The target, a Dabb family protein: MPIRHIVLCQFRPDVPVSAQQDLIDKIEALGKIDGIRFEHFSSGRNVSEEGRSNGFESGFSMDFADAGALTAYLVHPEHQKLGAALVALLESGIDSLCVFDMDIGVHG

The starting design, an 81-residue minibinder: SHSSRRSSRRFREIIEILRQVLPRMKKEAKDEEGYEIVERYQEALEELEQAEDPEERRRLIKELIQLGFFFAILEAERQQQ

Predicted structure:
């Protein structure tokens, strides 16, 4: 069951865009270290005009081949270190994260 | 079976990662809140190593992910002070 891991976040306004991007680039680089494998990394800012983003203006996503691959990433100390660094830049700590793990397999 | 063999290898890989985290947490813990997280992490890891039920394994893995992440957040906050 392939999984798309989606993370939306609310950075503090005083965090420079360059610092936001530097951290997101480091998260992308995790896909190359031993024990972590994902594909299709994407990141960007919210361009929705519907007014329903609830303050989550930045995000990234990547695809894991299965639940085990996602779990190996989630427990990995390098991921957890960068996750903590991310939370330190957010408006309301962990309450400024929204994590959605989408089952993107064929559903029949 | 293929699926069962792959799941077992993945499980052992996850256990190895979790084991590597624990000594770092023990070295870095500096206050009561940190010590409590490390203690529960160690207990949950011991329980996971003994668990055979897939649902119990999933529950323990989820808890260990959360403990590791929360510990990393606390350490980042302490360093900002």
């Amino acid at each position: 069951m392939p999984i798309r891991h989606i993370v939306l976040c609310q950075f503090r306004p005083d965090v420079p865009v360059s610092a936001q991007q530097d951290l997101i680039d480091k998260i992308e680089a995790l896909g190359k270290i031993d024990g972590i494998r994902f594909e299709h990394f994407s990141s960007g800012r919210n361009v929705s005009e519907e007014g329903r983003s609830n303050g989550f203006e930045s995000g990234f996503s990547m695809d894991f081949a299965d639940a085990g691959a996602l779990t190996a990433y989630l427990v990995h100390p390098e991921h957890q270190k960068l996750g903590a660094a991310l939370v330190a830049l957010l408006e309301s700590g962990i309450d400024s994260l929204c994590v959605f793990d989408m089952d993107i397999g064929v559903h029949g | 079976s293929h699926s069962s063999r792959r799941s077992s290898r993945r499980f052992r890989e996850i256990i190895e990662i979790l084991r590597q985290v624990l000594p770092r947490m023990k070295k870095e813990a500096k206050d009561e809140e940190g010590y409590e997280i490390v203690e529960r992490y160690q207990e949950a890891l011991e329980e996971l190593e003994q668990a055979e039920d897939p649902e119990e394994r999933r529950r323990l893995i989820k808890e260990l992910i959360q403990l590791g992440f929360f510990f990393a957040i606390l350490e980042a906050e302490r360093q900002q002070q």

The site is a largely helical stretch of the target, running roughly from D66 to I94 and rich in small and nonpolar residues. The binder's first helix lies against target G68, T71, A72, V75 and P77, while its third helix covers target L74, V75, G83, A84 and V87.

All structures and outcomes here come from computed predictions, with nothing measured. Each mutant applies its edits to the best binder so far, called the baseline, and is compared with it.

## Mutant 1: E13N and I73V

Binder E13, in the first helix, has no stable contact with the target. I73, in the third, rests on target A84 and V87. Together, E13N and I73V are expected to lower affinity, so the baseline stands.

Valine keeps target V87 but no longer reaches A84, and several other contacts disappear. The shorter side chain may fill this patch less well, though E13N could share the blame.

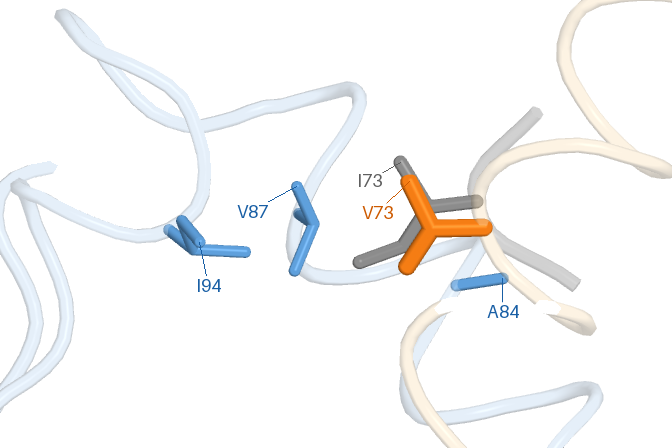
Binder edit I73V, with the old side chain in gray, the new one in orange, and target A84, V87 and I94 in blue. Only one of the repeated predictions is pictured each time, with dashes for its possible hydrogen bonds; the text follows the consensus of the predictions, so the two can differ.

## Mutant 2: E13D and A72R

E13D shortens the binder's unengaged glutamate, while A72R replaces a third-helix alanine that grazes target Q80 and A84. The pair appears detrimental to predicted binding and is discarded.

Arginine settles against target Q80, but binder I17 loses target A72. A bulky residue this close to the target may disturb how the helices sit.

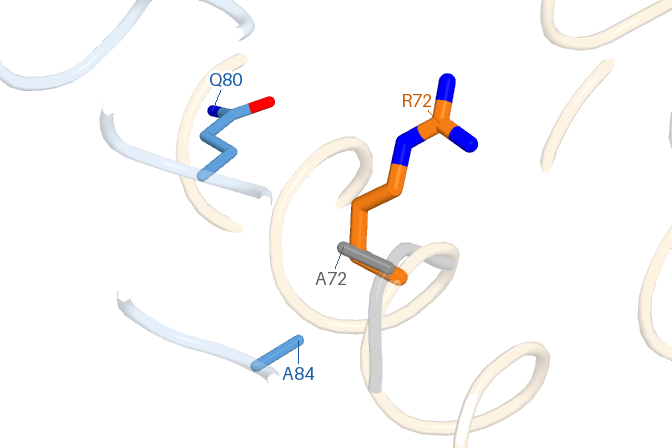
Binder edit A72R beside target Q80 and A84.

## Mutant 3: I17T and R24M

In the first helix, I17 contacts target A72 and V75, and R24 brushes target P77 and E78. The predicted change in binding is essentially none, and neither edit is kept.

Threonine retains only target V75, while methionine lies against target P77. A small loss and a small gain in packing may cancel.

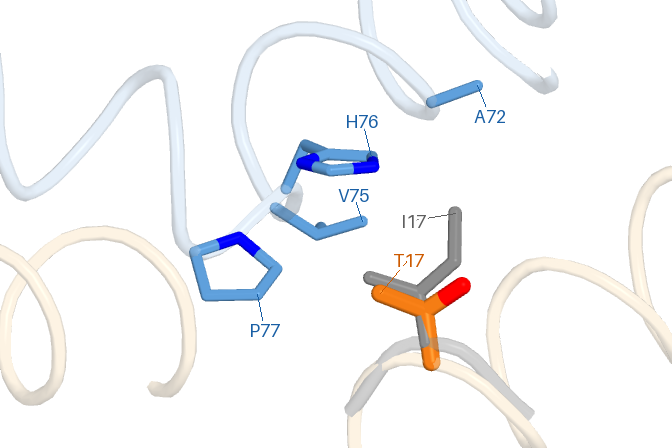
Binder edit I17T with target A72, V75, H76 and P77.

## Mutant 4: V21A and A76H

Binder V21 sits on target P77, and binder A76, late in the third helix, only just reaches target A84. With V21A and A76H, the modelled hold on the target is tighter. This becomes the baseline.

Histidine covers target A84 and A85, whereas the new alanine nearly lets go of P77. A ring lying across small alanines is a plausible source of the gain, but neither edit is tested alone.

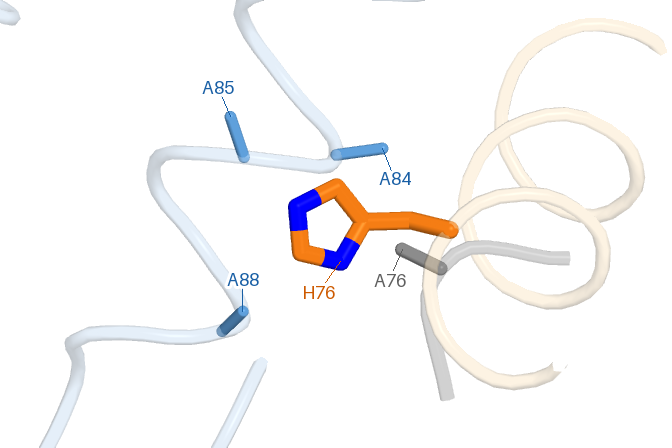
Binder edit A76H near target A84, A85 and A88.

## Mutant 5: R10Q, I65R and H76L

Binder R10 forms a salt bridge with target D66 and touches G68 and A69. Binder I65 meets target L74 and V75, and binder H76 covers target A84 and A85. This variant brings no predicted gain or loss, so the baseline stays.

Glutamine hydrogen-bonds to target D66, and leucine makes only glancing contacts. Arginine preserves isoleucine's contacts, including a backbone hydrogen bond to target Q80, probably because its flexible hydrocarbon stem can serve as nonpolar surface.

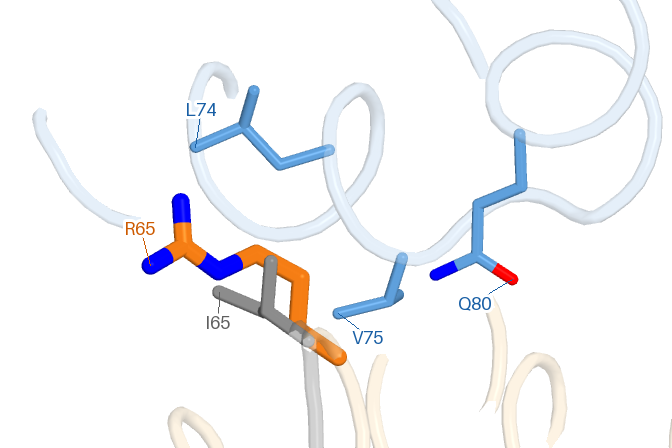
Binder edit I65R with target L74, V75 and Q80.

## Mutant 6: R10S, I14Q and I73L

Binder R10 pairs with target D66, I14 leans on target T71, and I73 spans target A84 and V87. The computed verdict on binding: worsened. The edits are dropped.

Serine hydrogen-bonds to the backbone of target G68, glutamine touches target A67 and hydrogen-bonds to T71, and leucine keeps isoleucine's partners. The new polar contacts may not make up for releasing D66.

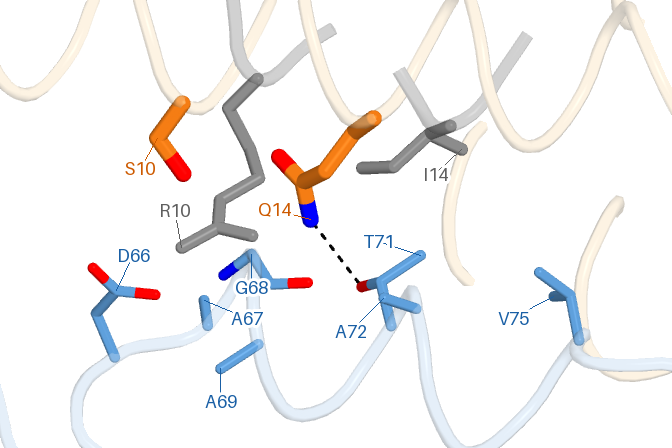
Binder edits I14Q and R10S near target D66, A67, G68 and T71.

## Mutant 7: R10L, I14L and F69Q

The binder's partners for target D66 and T71 change again, along with F69, whose ring extends from the third helix onto target G83, V87 and I94. These edits are expected to lower affinity and are not kept.

Binder L14 still meets target T71, but L10 has no lasting contact and Q69 merely skims target L74 and Q80. Binder I17 and I65 also lose target V75. Giving up both a salt bridge and nonpolar packing likely explains the decline.

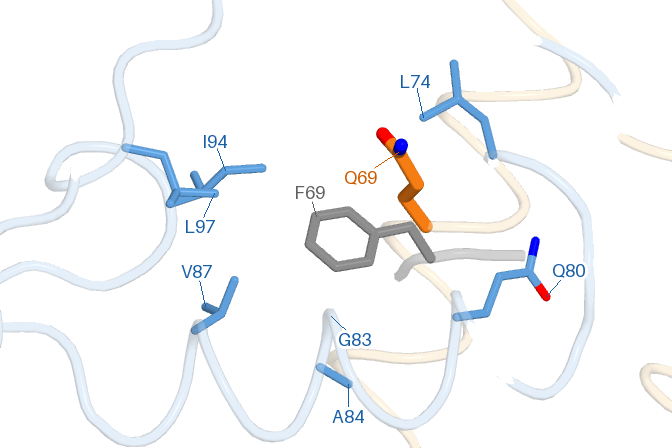
Binder edit F69Q among target L74, Q80, G83, V87 and I94.

## Mutant 8: R10Q and R24W

Both edits replace first-helix arginines: R10, paired with target D66, and R24, at the fringe of target P77. The combination appears beneficial to predicted binding and becomes the baseline.

Glutamine holds target D66 by a hydrogen bond, and tryptophan lies against target K81, whose long side chain suits an aromatic face. Binder E13 gains a salt bridge with target R37, while I17 and A21 pick up target H76 and P77, respectively. The benefit may be spread across these changes.

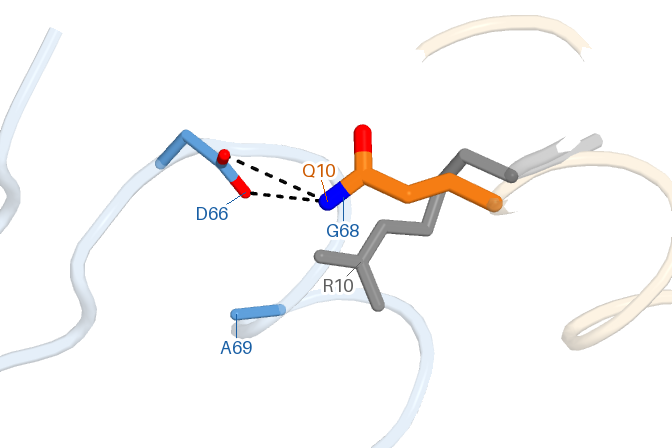
Binder edit R10Q with target D66, G68 and A69.

## Mutant 9: I17Y, I73E and H76M

Binder I17 touches target A72, V75 and H76. The binder's I73 and its own H76 together cover target A84, A85 and V87. The predicted change in binding is a large decrease, and the baseline stands.

Tyrosine adds target P77, glutamate shifts to target I94, and methionine reaches target V87, A88 and G93. The salt bridge to target R37 is lost. Placing a charge on a nonpolar patch is a likely cost, though the other edits may contribute.

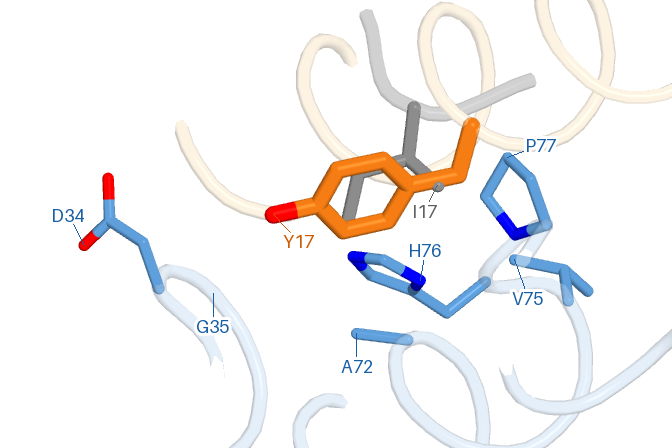
Binder edit I17Y near target A72, V75, H76 and P77.

## Mutant 10: Q10M, I65V and F69I

Binder Q10 hydrogen-bonds to target D66, I65 rests on target L74 and V75, and F69 covers target G83, V87 and I94. After these edits the modelled hold is far looser, so none carries forward.

Methionine touches target G68 but cannot replace the bond to D66. Valine keeps the packing without the backbone bond to target Q80, and I69 only grazes Q80. Isoleucine, branched near the backbone, probably lacks the reach needed there.

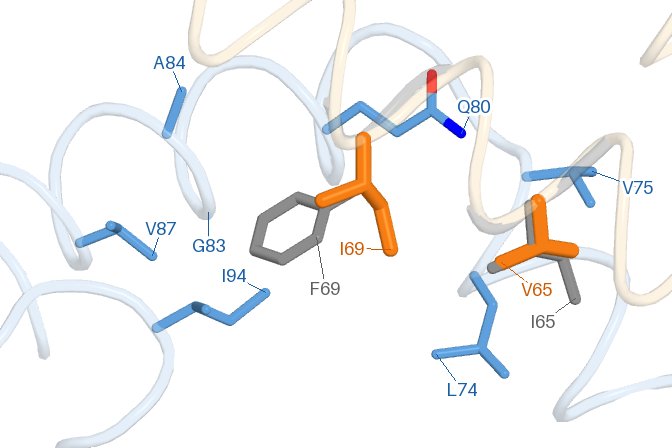
Binder edits F69I and I65V with target L74, V75, Q80, G83, V87 and I94.

## Mutant 11: K26Q and K27A

Neither of these first-helix lysines has a steady partner on the target. The variant shows no gain and no loss in predicted binding, and is set aside.

The replacements make no lasting contact either, consistent with positions outside the interface.

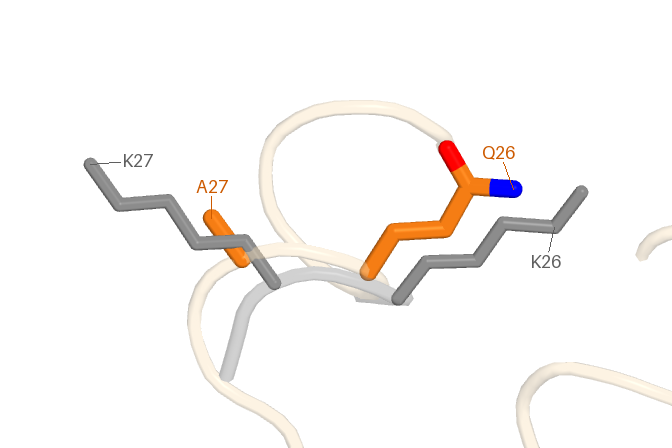
Binder edits K26Q and K27A, with no target residue near enough to draw.

## Mutant 12: L18A, Q42E and F69M

Binder L18 touches target V75, Q42 in the second helix has no stable contact, and F69 lies on target G83, V87 and I94. The computed binding verdict: improved. All three edits enter the baseline.

Alanine still meets target V75, and methionine settles on target Q80 and G83. Binder I17 gains target G35 and Q20 gains target P77, although I65 loses its backbone bond to Q80. Slimmer side chains may let the helices reseat, but the contacts do not single out a cause.

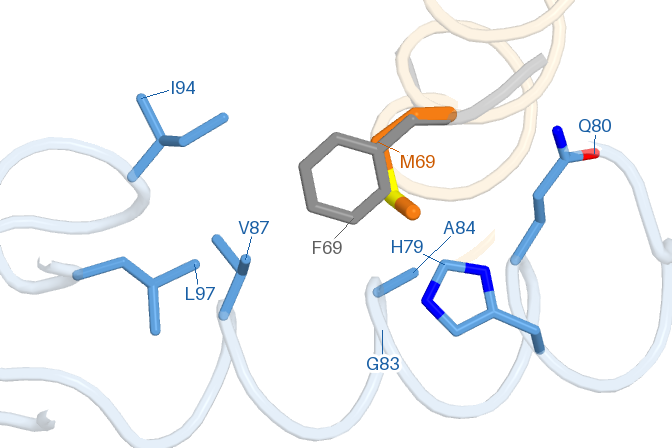
Binder edit F69M among target Q80, G83, V87 and I94.

## Mutant 13: H2L and K26Q

Binder H2 and K26 lie toward opposite ends of the first helix, neither engaging the target. The edits are expected to leave affinity intact, and the baseline is unchanged.

Leucine and glutamine also find no partner, which probably explains why their chemistry matters little.

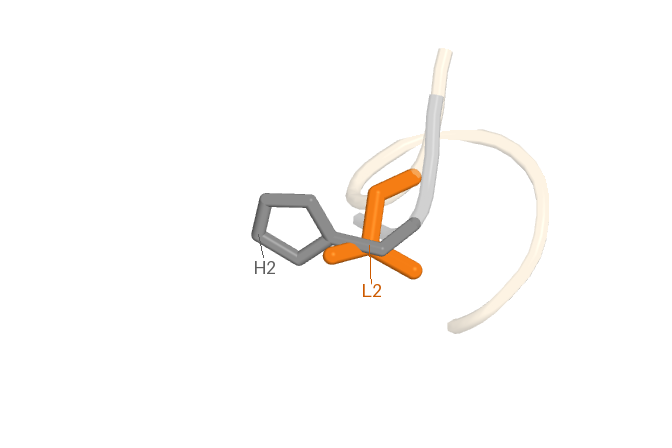
Binder edit H2L, with no target residue within drawing range.

## Mutant 14: E75D and R78L

Binder E75 and R78 sit late in the third helix without persistent target contacts. Editing them appears inconsequential for predicted binding, and neither edit is retained.

The new residues remain unengaged. Binder W24 picks up target P77, with no evident benefit.

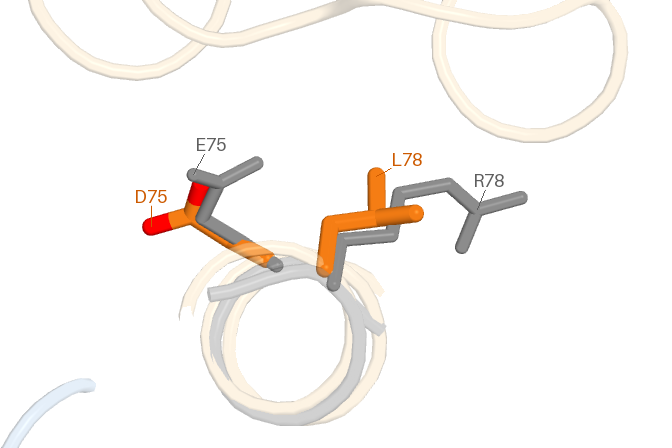
Binder edits E75D and R78L, with no target residue close enough to show.

## Mutant 15: I65F and A72V

Binder I65 fits against target L74 and V75, and binder A72 now rests on target Q80. The computed change in binding is a steep decrease, so both edits are rejected.

Phenylalanine keeps only target L74, valine moves to target K81 and A84, and binder H76 loses target A84 and A85. The added rigid bulk may prop the third helix away from the surface.

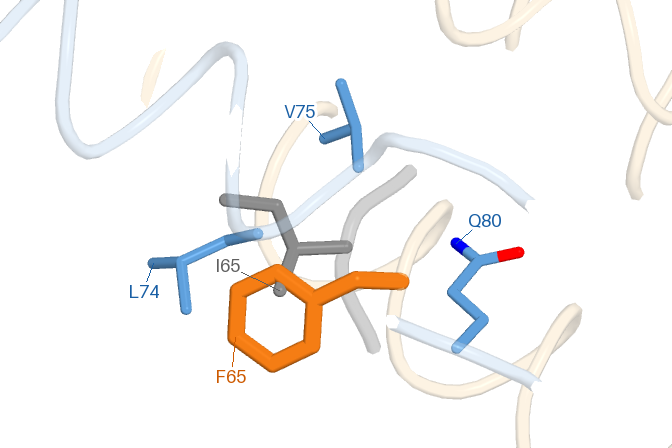
Binder edit I65F beside target L74, V75 and Q80.

## Mutant 16: E13P and R58Q

Binder E13 forms the salt bridge with target R37, while R58, in the third helix, has no regular target partner. The predicted hold is looser with these edits, and the baseline stays.

Neither new residue engages the target. The bridge disappears, as does binder Q10's bond to target D66. Proline lacks both the charge and a backbone hydrogen-bond donor, so it may also distort the first helix.

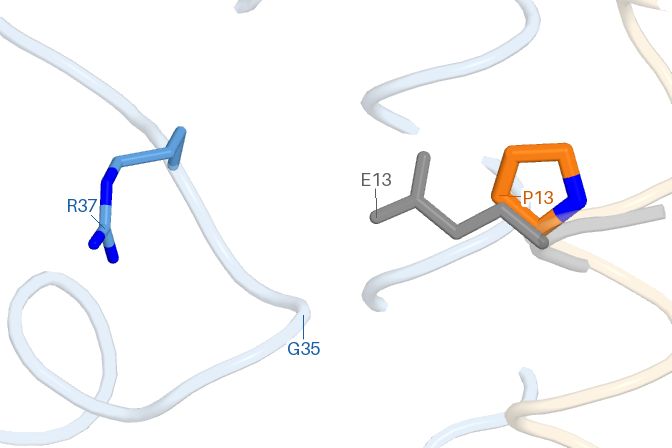
Binder edit E13P near target G35 and R37.

## Mutant 17: I14L and I65T

Binder I14 now nestles against target G68, T71 and A72, and I65 spans target L74 and V75. This variant is one to drop, as it is predicted to bind worse.

Leucine retains only target T71, threonine retains only L74, and the bridge to target R37 is lost. A different branching pattern at one position and a shorter, polar side chain at the other probably loosen the fit.

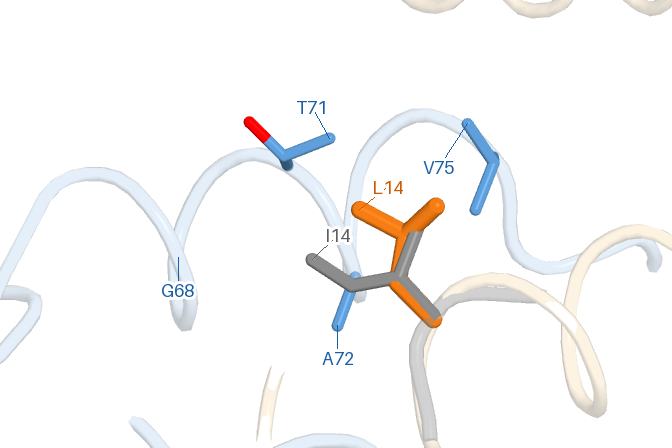
Binder edit I14L with target G68, T71, A72 and V75.

## Mutant 18: A18I and M69F

Binder A18 touches target V75, and M69 lies on target Q80 and G83. The predicted binding verdict: steady. The baseline remains.

Isoleucine keeps target V75, phenylalanine returns to target G83, V87 and I94, and binder Q20 loses target P77. Both methionine and phenylalanine seem workable, which cautions against crediting the earlier gain to F69M alone.

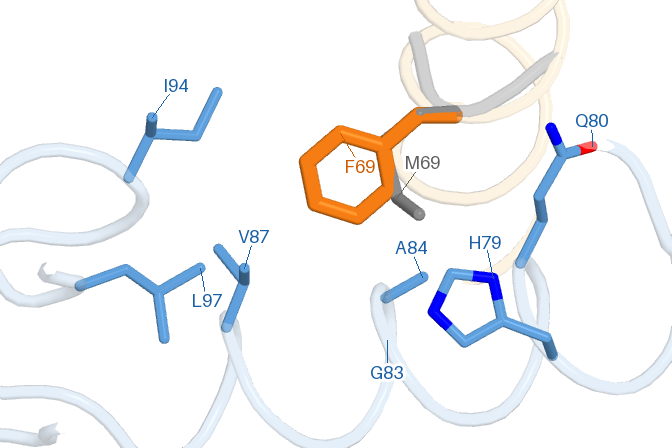
Binder edit M69F among target Q80, G83, V87 and I94.

## The resulting design

The overall best is mutant 12, predicted to bind far better than the start, with a confidently modelled interface. It carries R10Q, L18A, V21A, R24W, Q42E, F69M and A76H.

Its sequence: SHSSRRSSRQFREIIEIARQALPWMKKEAKDEEGYEIVERYEEALEELEQAEDPEERRRLIKELIQLGMFFAILEHERQQQ

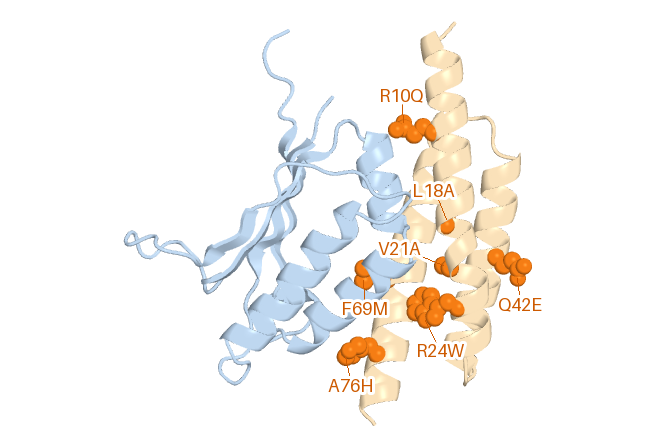
The whole final complex, with the target in pale blue, the binder in pale orange, and side chains that differ from the start as orange spheres.

## What this target wants

The predictions favor two helices with a close-fitting nonpolar center and polar contacts at the edge. Because edits always come in groups, preferences at single positions are inferences.

On the binder's first helix, they favor isoleucines at 14 and 17 over target T71, A72 and V75, with alanine sufficient at 18 and 21. At one end, binder R6 and Q10 engage target D66, and E13 pairs with target R37. At the other, binder W24 lies against target K81.

On the third helix, position 65 does best covering both target L74 and V75, with isoleucine retained and arginine apparently tolerated. Position 69 suits a nonpolar side chain long enough to reach target G83, such as methionine or phenylalanine. A small alanine at 72, isoleucine at 73 and histidine at 76 complete the face against target Q80, A84, A85 and V87.

The predictions disfavor designs with proline at binder position 13, a residue at 10 that abandons target D66, an aromatic ring or a shorter side chain at 65, glutamine or isoleucine at 69, extra bulk at 72, or a negative charge at 73. Mutants that edit only positions away from the interface leave predicted binding about where it is.